Researcher: The nanobody covers a patch of helices and neighbouring loops on a glutaredoxin domain-containing protein from Chloroflexota.

The target sequence is: MTKQLIMYSRSSGCPMMTLAKRVLEDYNIPYHEIFIDRDNIARQRVEEWTGFLSVPTLVIANPGELTPYEPPAYLPKGDTPRGVNRGAMITEPNIKELTDWLIQHHLITEISEA

The starting nanobody is: QVQLVESGGGLVQAGGSLRLSCAASGYDFFPLGMGWFRQAPGKEREGVAAMKFLVNRPLYADSVKGRFTISRDKGKNTVYLQMDSLKPEDTATYYCAAEIVEGDYYLPTHWGQGTQVTVSS

Backbone model:
Amino acid sequence: MTKQLIMYSRSSGCPMMTLAKRVLEDYNIPYHEIFIDRDNIARQRVEEWTGFLSVPTLVIANPGELTPYEPPAYLPKGDTPRGVNRGAMITEPNIKELTDWLIQHHLITEISEA
Amino acid sequence: QVQLVESGGGLVQAGGSLRLSCAASGYDFFPLGMGWFRQAPGKEREGVAAMKFLVNRPLYADSVKGRFTISRDKGKNTVYLQMDSLKPEDTATYYCAAEIVEGDYYLPTHWGQGTQVTVSS
Repeated sequence: MTKQLIMYSRSSGCPMMTLAKRVLEDYNIPYHEIFIDRDNIARQRVEEWTGFLSVPTLVIANPGELTPYEPPAYLPKGDTPRGVNRGAMITEPNIKELTDWLIQHHLITEISEA
Repeated sequence: QVQLVESGGGLVQAGGSLRLSCAASGYDFFPLGMGWFRQAPGKEREGVAAMKFLVNRPLYADSVKGRFTISRDKGKNTVYLQMDSLKPEDTATYYCAAEIVEGDYYLPTHWGQGTQVTVSS
């Protein structure tokens, strides 16, 4: 059984989305991208999960699903979702936060050939 | 502010070798990749070789495969380009380039000052 990585994003670019995509692509990690500016259900999901319209929001889902395989860890009211490891979800991570999260989920499991 | 310092260019006869180096220095930055582009007079700048730092994977232009080798110092933001079996067609200004993240920001590509490589017949 192979869970899948989903990136909730916008069709317009931003630095945090570019960073996340570059990390995933350098590690050859496949992902599905969902544009919240083109999908009202996706937009509602991100708002419900983060309290904002914060992208990128990355989730790990069961096959055929578009939501986290388990509920995201509680985020205290008023706290920013940015960079917070919520288990199957992370929002707007920096490079270290994203790399650690990918390792935690065994998505960085192969060392590139040299 | 991140700075790139290159060295190692010069004049060499065809068939000879040169080694370029490029060191990135600065505060609180992370390179995603470092490598070289080259530009001969009247020609477009072209990629030569690069190192992807997250995965330690070299990439090469077809024209230099088997002749040039890019490497890095473990734990340092320094890359080296070993250029063997040099040809007159390799004559160009070689520019170090780096893709830098500073904090949360993916910055525009940083460029070195360039170093001249001249290969005589």

What holds them together?

Modeller: All structures and binding effects here come from computation, not measurement. Numbering runs sequentially along each chain, with no antibody scheme.

The binder's Phe30 in CDR1 rests on target Ile95. In CDR2, Lys52 forms a salt bridge with target Asp26, Leu54 lies against Val23 and Tyr27, and Val55 also touches Tyr27. In CDR3, Glu99 and Asp104 pair with target Arg22 and Arg82, Val101 meets Leu19, and Tyr106 touches Thr18 and hydrogen-bonds to Arg22.

Researcher: Each trial alters the binder and is compared with the running best, initially this design. What does P31I in CDR1 do?

Modeller: It is predicted to be beneficial and enters the running best. Neither proline nor isoleucine touches the target steadily, though Lys52 now also packs against target Asp26. Replacing a rigid proline may let the loop settle differently, but direct contacts don't explain the gain.

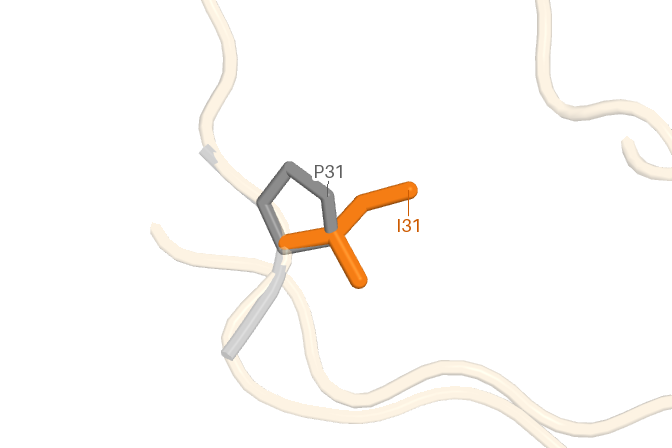
P31I has no target residue near enough to draw; close-ups show the old side chain in gray, the new one in orange and target residues in blue. Throughout, dashed lines are the polar contacts of just the one model drawn; only those that persist from model to model count as bonds in the text.

Researcher: And R57N in CDR2?

Modeller: That is predicted to be deleterious, so Arg57 stays. Arginine hydrogen-bonds to the backbone of target Asp26, while the shorter asparagine makes no lasting contact. Binder Tyr105 gains a contact with Pro15, but Lys52 loses its packing on Asp26 and Leu32 leaves Ile95. The cost may come from this wider loosening rather than the hydrogen bond alone.

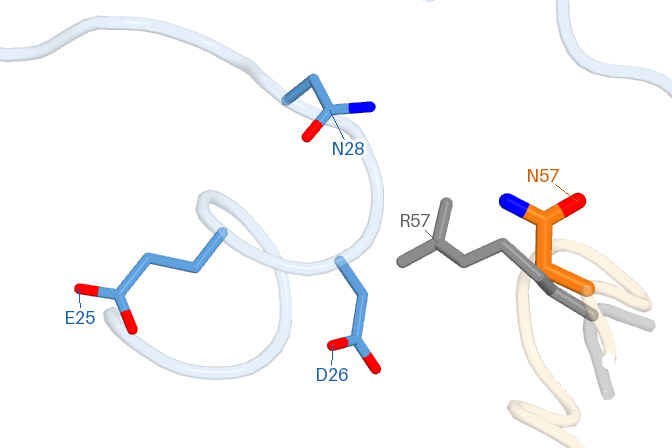
R57N is shown with target Glu25, Asp26 and Asn28.

Researcher: What about I100V in CDR3?

Modeller: The prediction is deleterious, and Ile100 is kept. Valine is only one carbon smaller and neither residue holds onto the target, so the contacts offer no explanation.

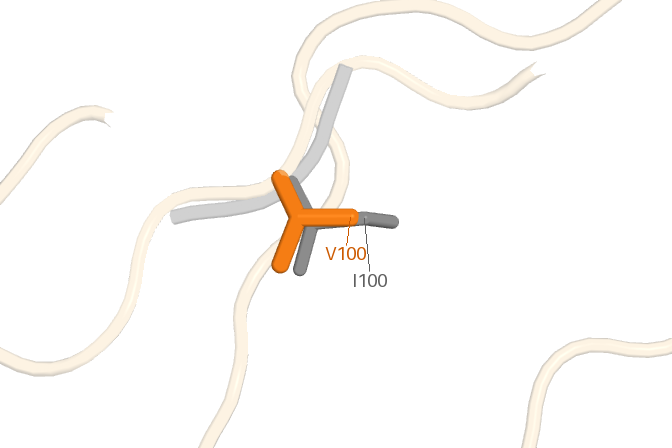
I100V is shown with no target residue close enough to draw.

Researcher: How does L32M+P108V fare?

Modeller: The pair is predicted to be beneficial, and both substitutions carry forward. In CDR1, Leu32 touches target Arg22 and Ile95, whereas Met32 keeps only Arg22. Position 108 in CDR3 stays off the target, and binder Tyr106 gains packing on Pro15. A change in loop shape is plausible, but neither substitution can be credited separately.

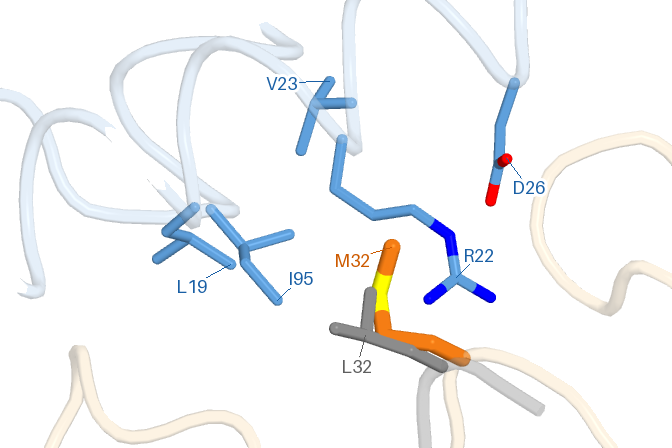
L32M is shown with target Leu19, Arg22, Val23, Asp26 and Ile95.

Researcher: What happens with M32F+L54I+D104E?

Modeller: This set is predicted to be strongly deleterious and is dropped. Phe32 spreads beyond target Arg22 onto Leu19, Val23 and Ile95. Ile54 keeps leucine's partners, and Glu104 only grazes Leu19 and Asn94, as Asp104 does in the running best. However, Lys52's packing and Arg57's hydrogen bond at target Asp26 both vanish. The bulky ring or the differently branched isoleucine may displace CDR2, despite the added hydrophobic contact.

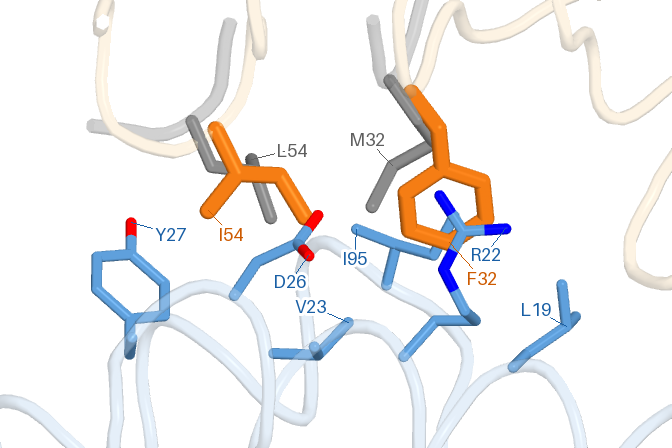
M32F+L54I is shown with target Leu19, Arg22, Val23, Asp26, Tyr27 and Ile95.

Researcher: And E99F in CDR3?

Modeller: It is predicted to be strongly deleterious, so Glu99 remains. Glutamate forms a salt bridge with target Arg22, and with phenylalanine the nanobody has no reliable placement. A large uncharged ring cannot replace that charge pairing, which suggests the bridge is an anchor.

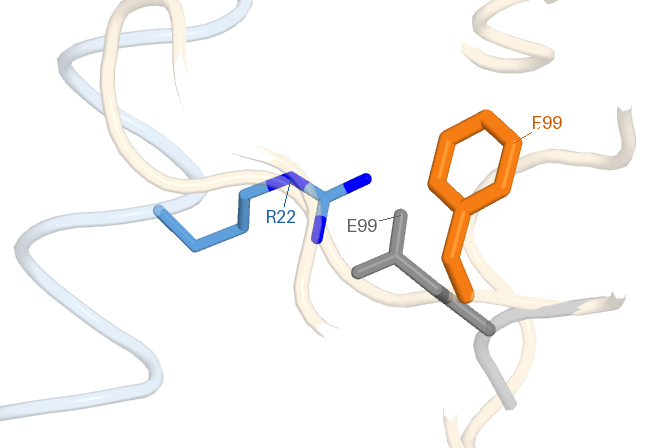
E99F, laid onto the earlier design's pose, is shown with target Arg22.

Researcher: What does R57V+V101M+D104S give?

Modeller: A strongly deleterious prediction, and none is retained. Val57 lacks arginine's bond to target Asp26, Met101 touches Leu19 and Ile95 just as valine does, and Ser104 stays marginal. Met32 gains Ile95, but Lys52 loses its packing on Asp26, and binder Tyr105 loses both its hydrogen bond to the Glu92 backbone and its contact with Asn94. Both CDR2 and CDR3 appear unsettled.

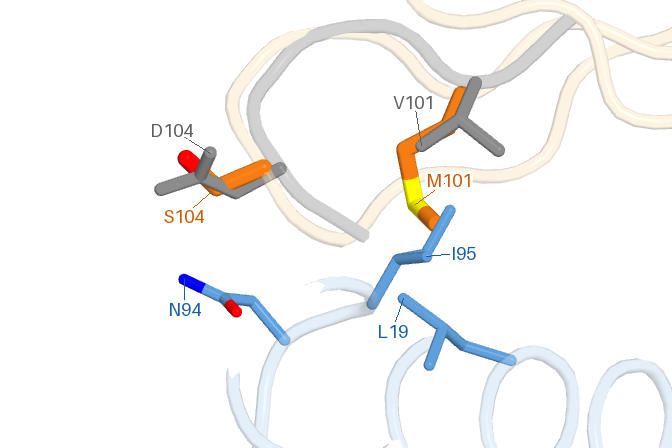
V101M+D104S is shown with target Leu19, Asn94 and Ile95.

Researcher: What about D104S alone?

Modeller: It is predicted to be neutral, leaving the running best unchanged. Both side chains merely brush target Leu19 and Asn94, so the charge seems dispensable in this design. That points to R57V, V101M or the combination as the previous trial's problem.

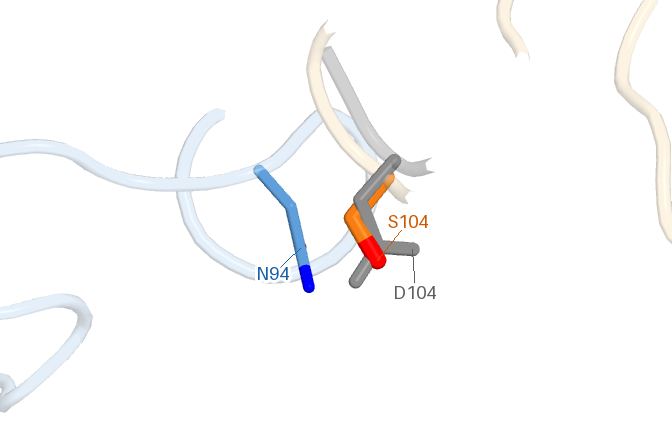
D104S is shown with target Asn94.

Researcher: How about G33E+L107S+T109V?

Modeller: Together they are predicted to be deleterious and are set aside. Glu33 in CDR1 makes a salt bridge with target Arg22 where glycine had no contact, and Val55 gains Asp26. In CDR3, Ser107 gives up leucine's packing on Arg22, while position 109 stays clear of the target. Arg22 already pairs with binder Glu99, so another acid may not repay the lost nonpolar contact.

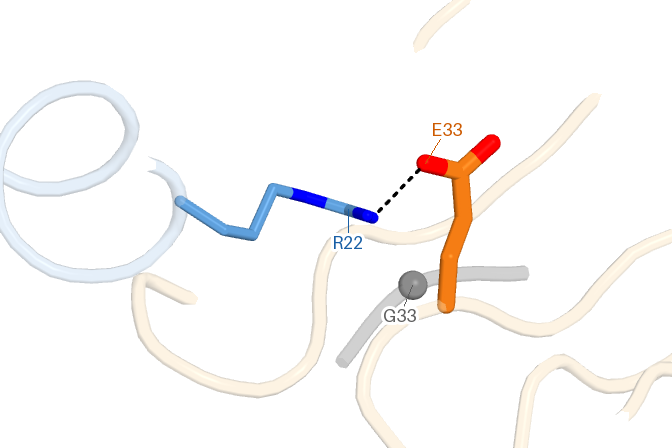
G33E is shown with target Arg22.

Researcher: And G33L+R57L+Y106D?

Modeller: This combination is predicted to be beneficial and becomes the running best. Leu33 just reaches target Arg22, Leu57 forgoes the hydrogen bond to Asp26, and Asp106 only skims Pro15, where tyrosine packed. Binder Asp104 gains a hydrogen bond to Asn94. These contacts hardly account for the improvement, but they show that Arg57's bond is not indispensable.

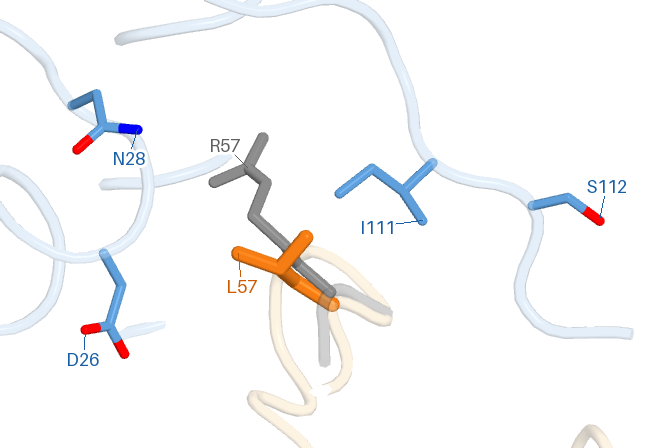
R57L is shown with target Asp26, Asn28, Ile111 and Ser112.

Researcher: What does L54G do in CDR2?

Modeller: The predicted effect is strongly deleterious, and Leu54 stays. Leucine covers the hydrophobic surface of target Val23 and Tyr27, and with glycine no dependable bound arrangement emerges. Removing the side chain probably strips away an anchor and may also make the loop floppier.

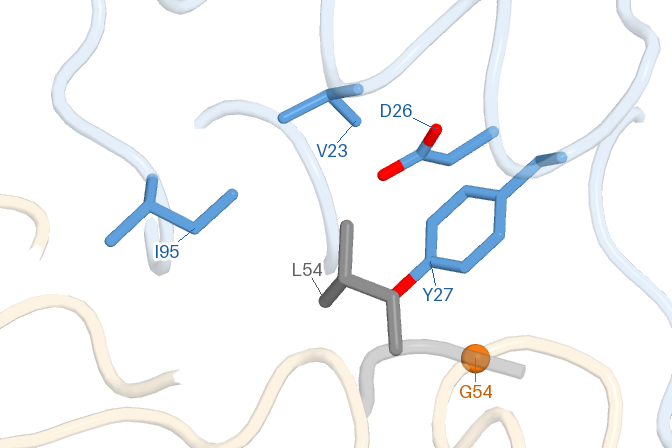
L54G is shown with target Val23, Asp26, Tyr27 and Ile95.

Researcher: What of K52R+D104G+D106Y?

Modeller: These are predicted to be strongly deleterious and are not adopted. Arg52 keeps lysine's charge but loses both the salt bridge and the packing with target Asp26. Gly104 trades aspartate's contacts with Asn94 for a backbone-to-backbone hydrogen bond with Ile95, and Tyr106 packs on Pro15 again. The broken charge pair is a plausible cause, though glycine could also disturb CDR3.

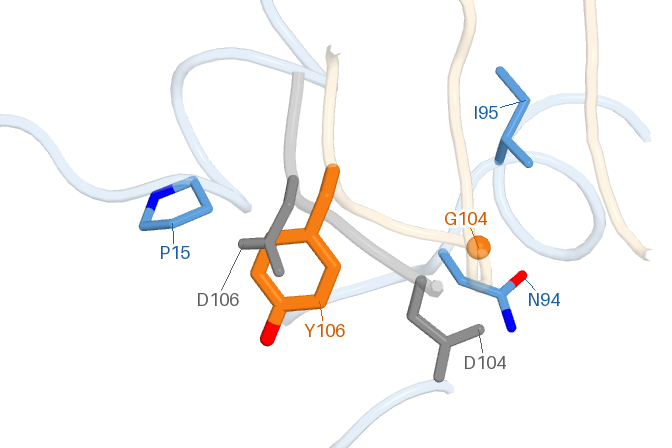
D104G+D106Y is shown with target Pro15, Asn94 and Ile95.

Researcher: And L33E+E99Y+Y105V?

Modeller: Strongly deleterious is the prediction, so the running best stands. The variant cannot be placed with confidence. It removes Glu99's bridge to target Arg22 and the Tyr105 ring, which lies across Pro15, Met16, Arg82, Pro93 and Asn94 and hydrogen-bonds to the Glu92 backbone. Valine has neither that reach nor a hydroxyl. Either loss might suffice, and an acid in place of Leu33 does not rescue the design.

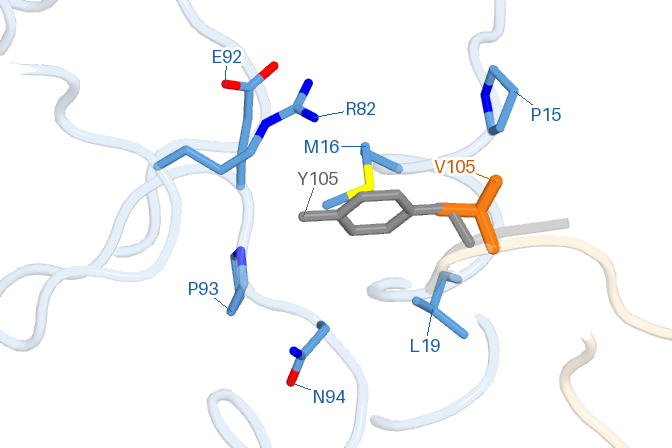
Y105V is shown with target Pro15, Met16, Leu19, Arg82, Glu92, Pro93 and Asn94.

Researcher: How does L54Y+V55I turn out?

Modeller: It is predicted to be strongly deleterious, and both are discarded. Tyr54 keeps target Tyr27 and gains packing and a hydrogen bond at Asp26, but loses Val23. Ile55 touches Tyr27 as valine does, and Met32 picks up Ile95. The new polar contact may be a poor exchange for leucine's fit against Val23, although V55I could contribute.

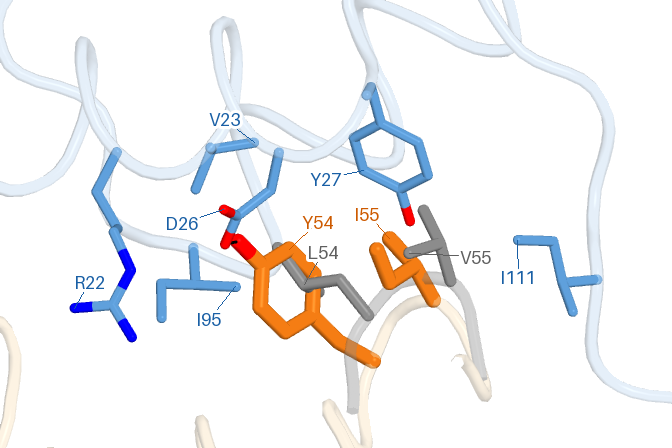
L54Y+V55I is shown with target Arg22, Val23, Asp26, Tyr27, Ile95 and Ile111.

Researcher: What about L54R+V55Y+D106V?

Modeller: This too is predicted to be strongly deleterious and goes no further. No convincing pose remains, so the new contacts are unknown. Charged arginine and bulky tyrosine replace the aliphatic pair on target Val23 and Tyr27, which seems a likelier cause than changing Asp106, with its faint touch on Pro15.

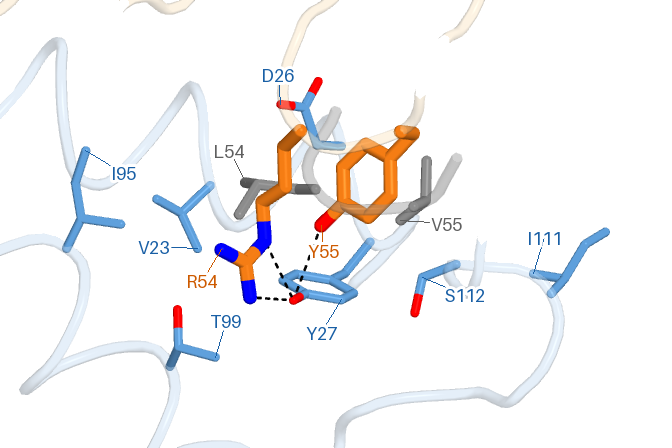
L54R+V55Y is shown with target Val23, Asp26, Tyr27, Ile95, Thr99, Ile111 and Ser112.

Researcher: And M32L+D106Y?

Modeller: The pair is predicted to be neutral, so nothing is carried forward. Leu32 lies against target Arg22 as methionine does, and Tyr106 regains packing on Pro15. Binder Lys74 picks up Glu113, Val101 shifts from Ile95 to Leu19, and Asp104 loses its hydrogen bond to Asn94. These exchanges seem to balance.

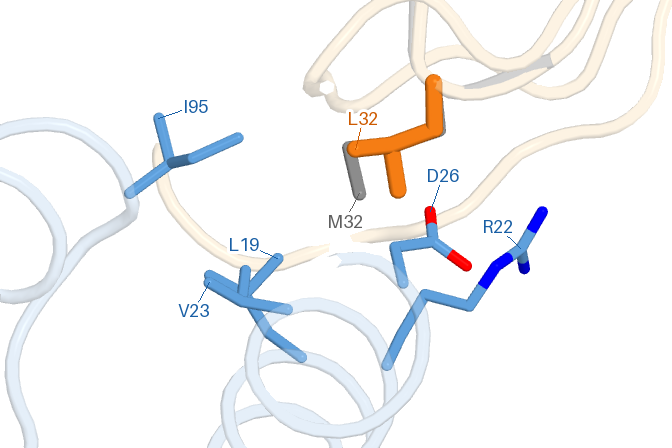
M32L is shown with target Leu19, Arg22, Val23, Asp26 and Ile95.

Researcher: What does D106Y do by itself?

Modeller: It is also predicted to be neutral, and Asp106 stays. Tyrosine packs on target Pro15 and Val101 gains Leu19, while Asp104's bond to Asn94 goes. This suggests that the gain from G33L+R57L+Y106D owes more to one or both leucines, and that the loss from K52R+D104G+D106Y lies with position 52 or 104.

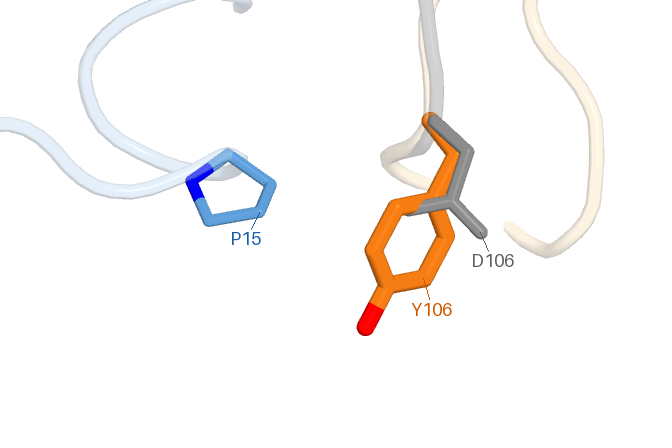
D106Y is shown with target Pro15.

Researcher: Which design is best overall?

Modeller: The one carrying P31I+L32M+G33L+R57L+Y106D+P108V. It is predicted to bind far better than the start, with a confidently modelled interface.

Its sequence is: QVQLVESGGGLVQAGGSLRLSCAASGYDFFIMLMGWFRQAPGKEREGVAAMKFLVNLPLYADSVKGRFTISRDKGKNTVYLQMDSLKPEDTATYYCAAEIVEGDYDLVTHWGQGTQVTVSS

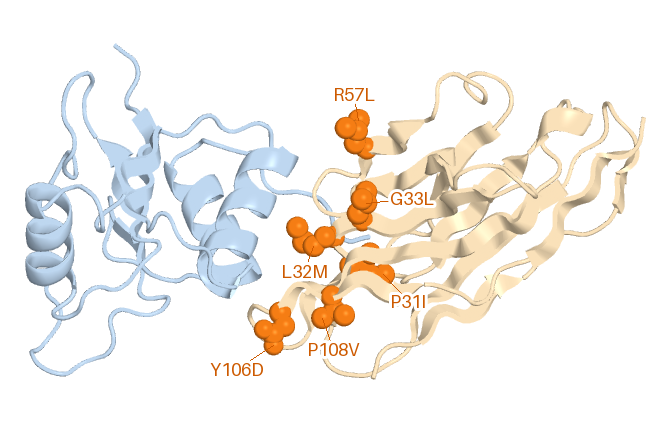
The whole final complex is shown with the target in pale blue, the binder in pale orange and side chains that differ from the start as orange spheres.

Researcher: What does this target want from a binder?

Modeller: The predictions favor an acid at binder position 99 to pair with target Arg22, and leucine at 54 to cover Val23 and Tyr27, with Val55 alongside. Single substitutions support positions 99 and 54 most directly. They also favor lysine at 52 against Asp26 and tyrosine at 105 across the surface from Pro15 to Asn94, though that evidence comes from combined changes.

Around these, the best design places hydrophobic Phe30 and Val101 on target Ile95, and methionine at 32 on Arg22, where leucine also seems tolerated. Position 106 accepts aspartate or tyrosine, and 104 accepts serine in the design tested. Isoleucine is favored over proline at 31 and over valine at 100, despite lacking steady target contact.

The predictions argue against aromatic rings at 99, against glycine at 54 and, less directly, against bulky or charged replacements at 54 and 55. Extra contacts are no reason to accept a change that disturbs the anchors, and the substitutions carried forward all leave those anchor residues in place.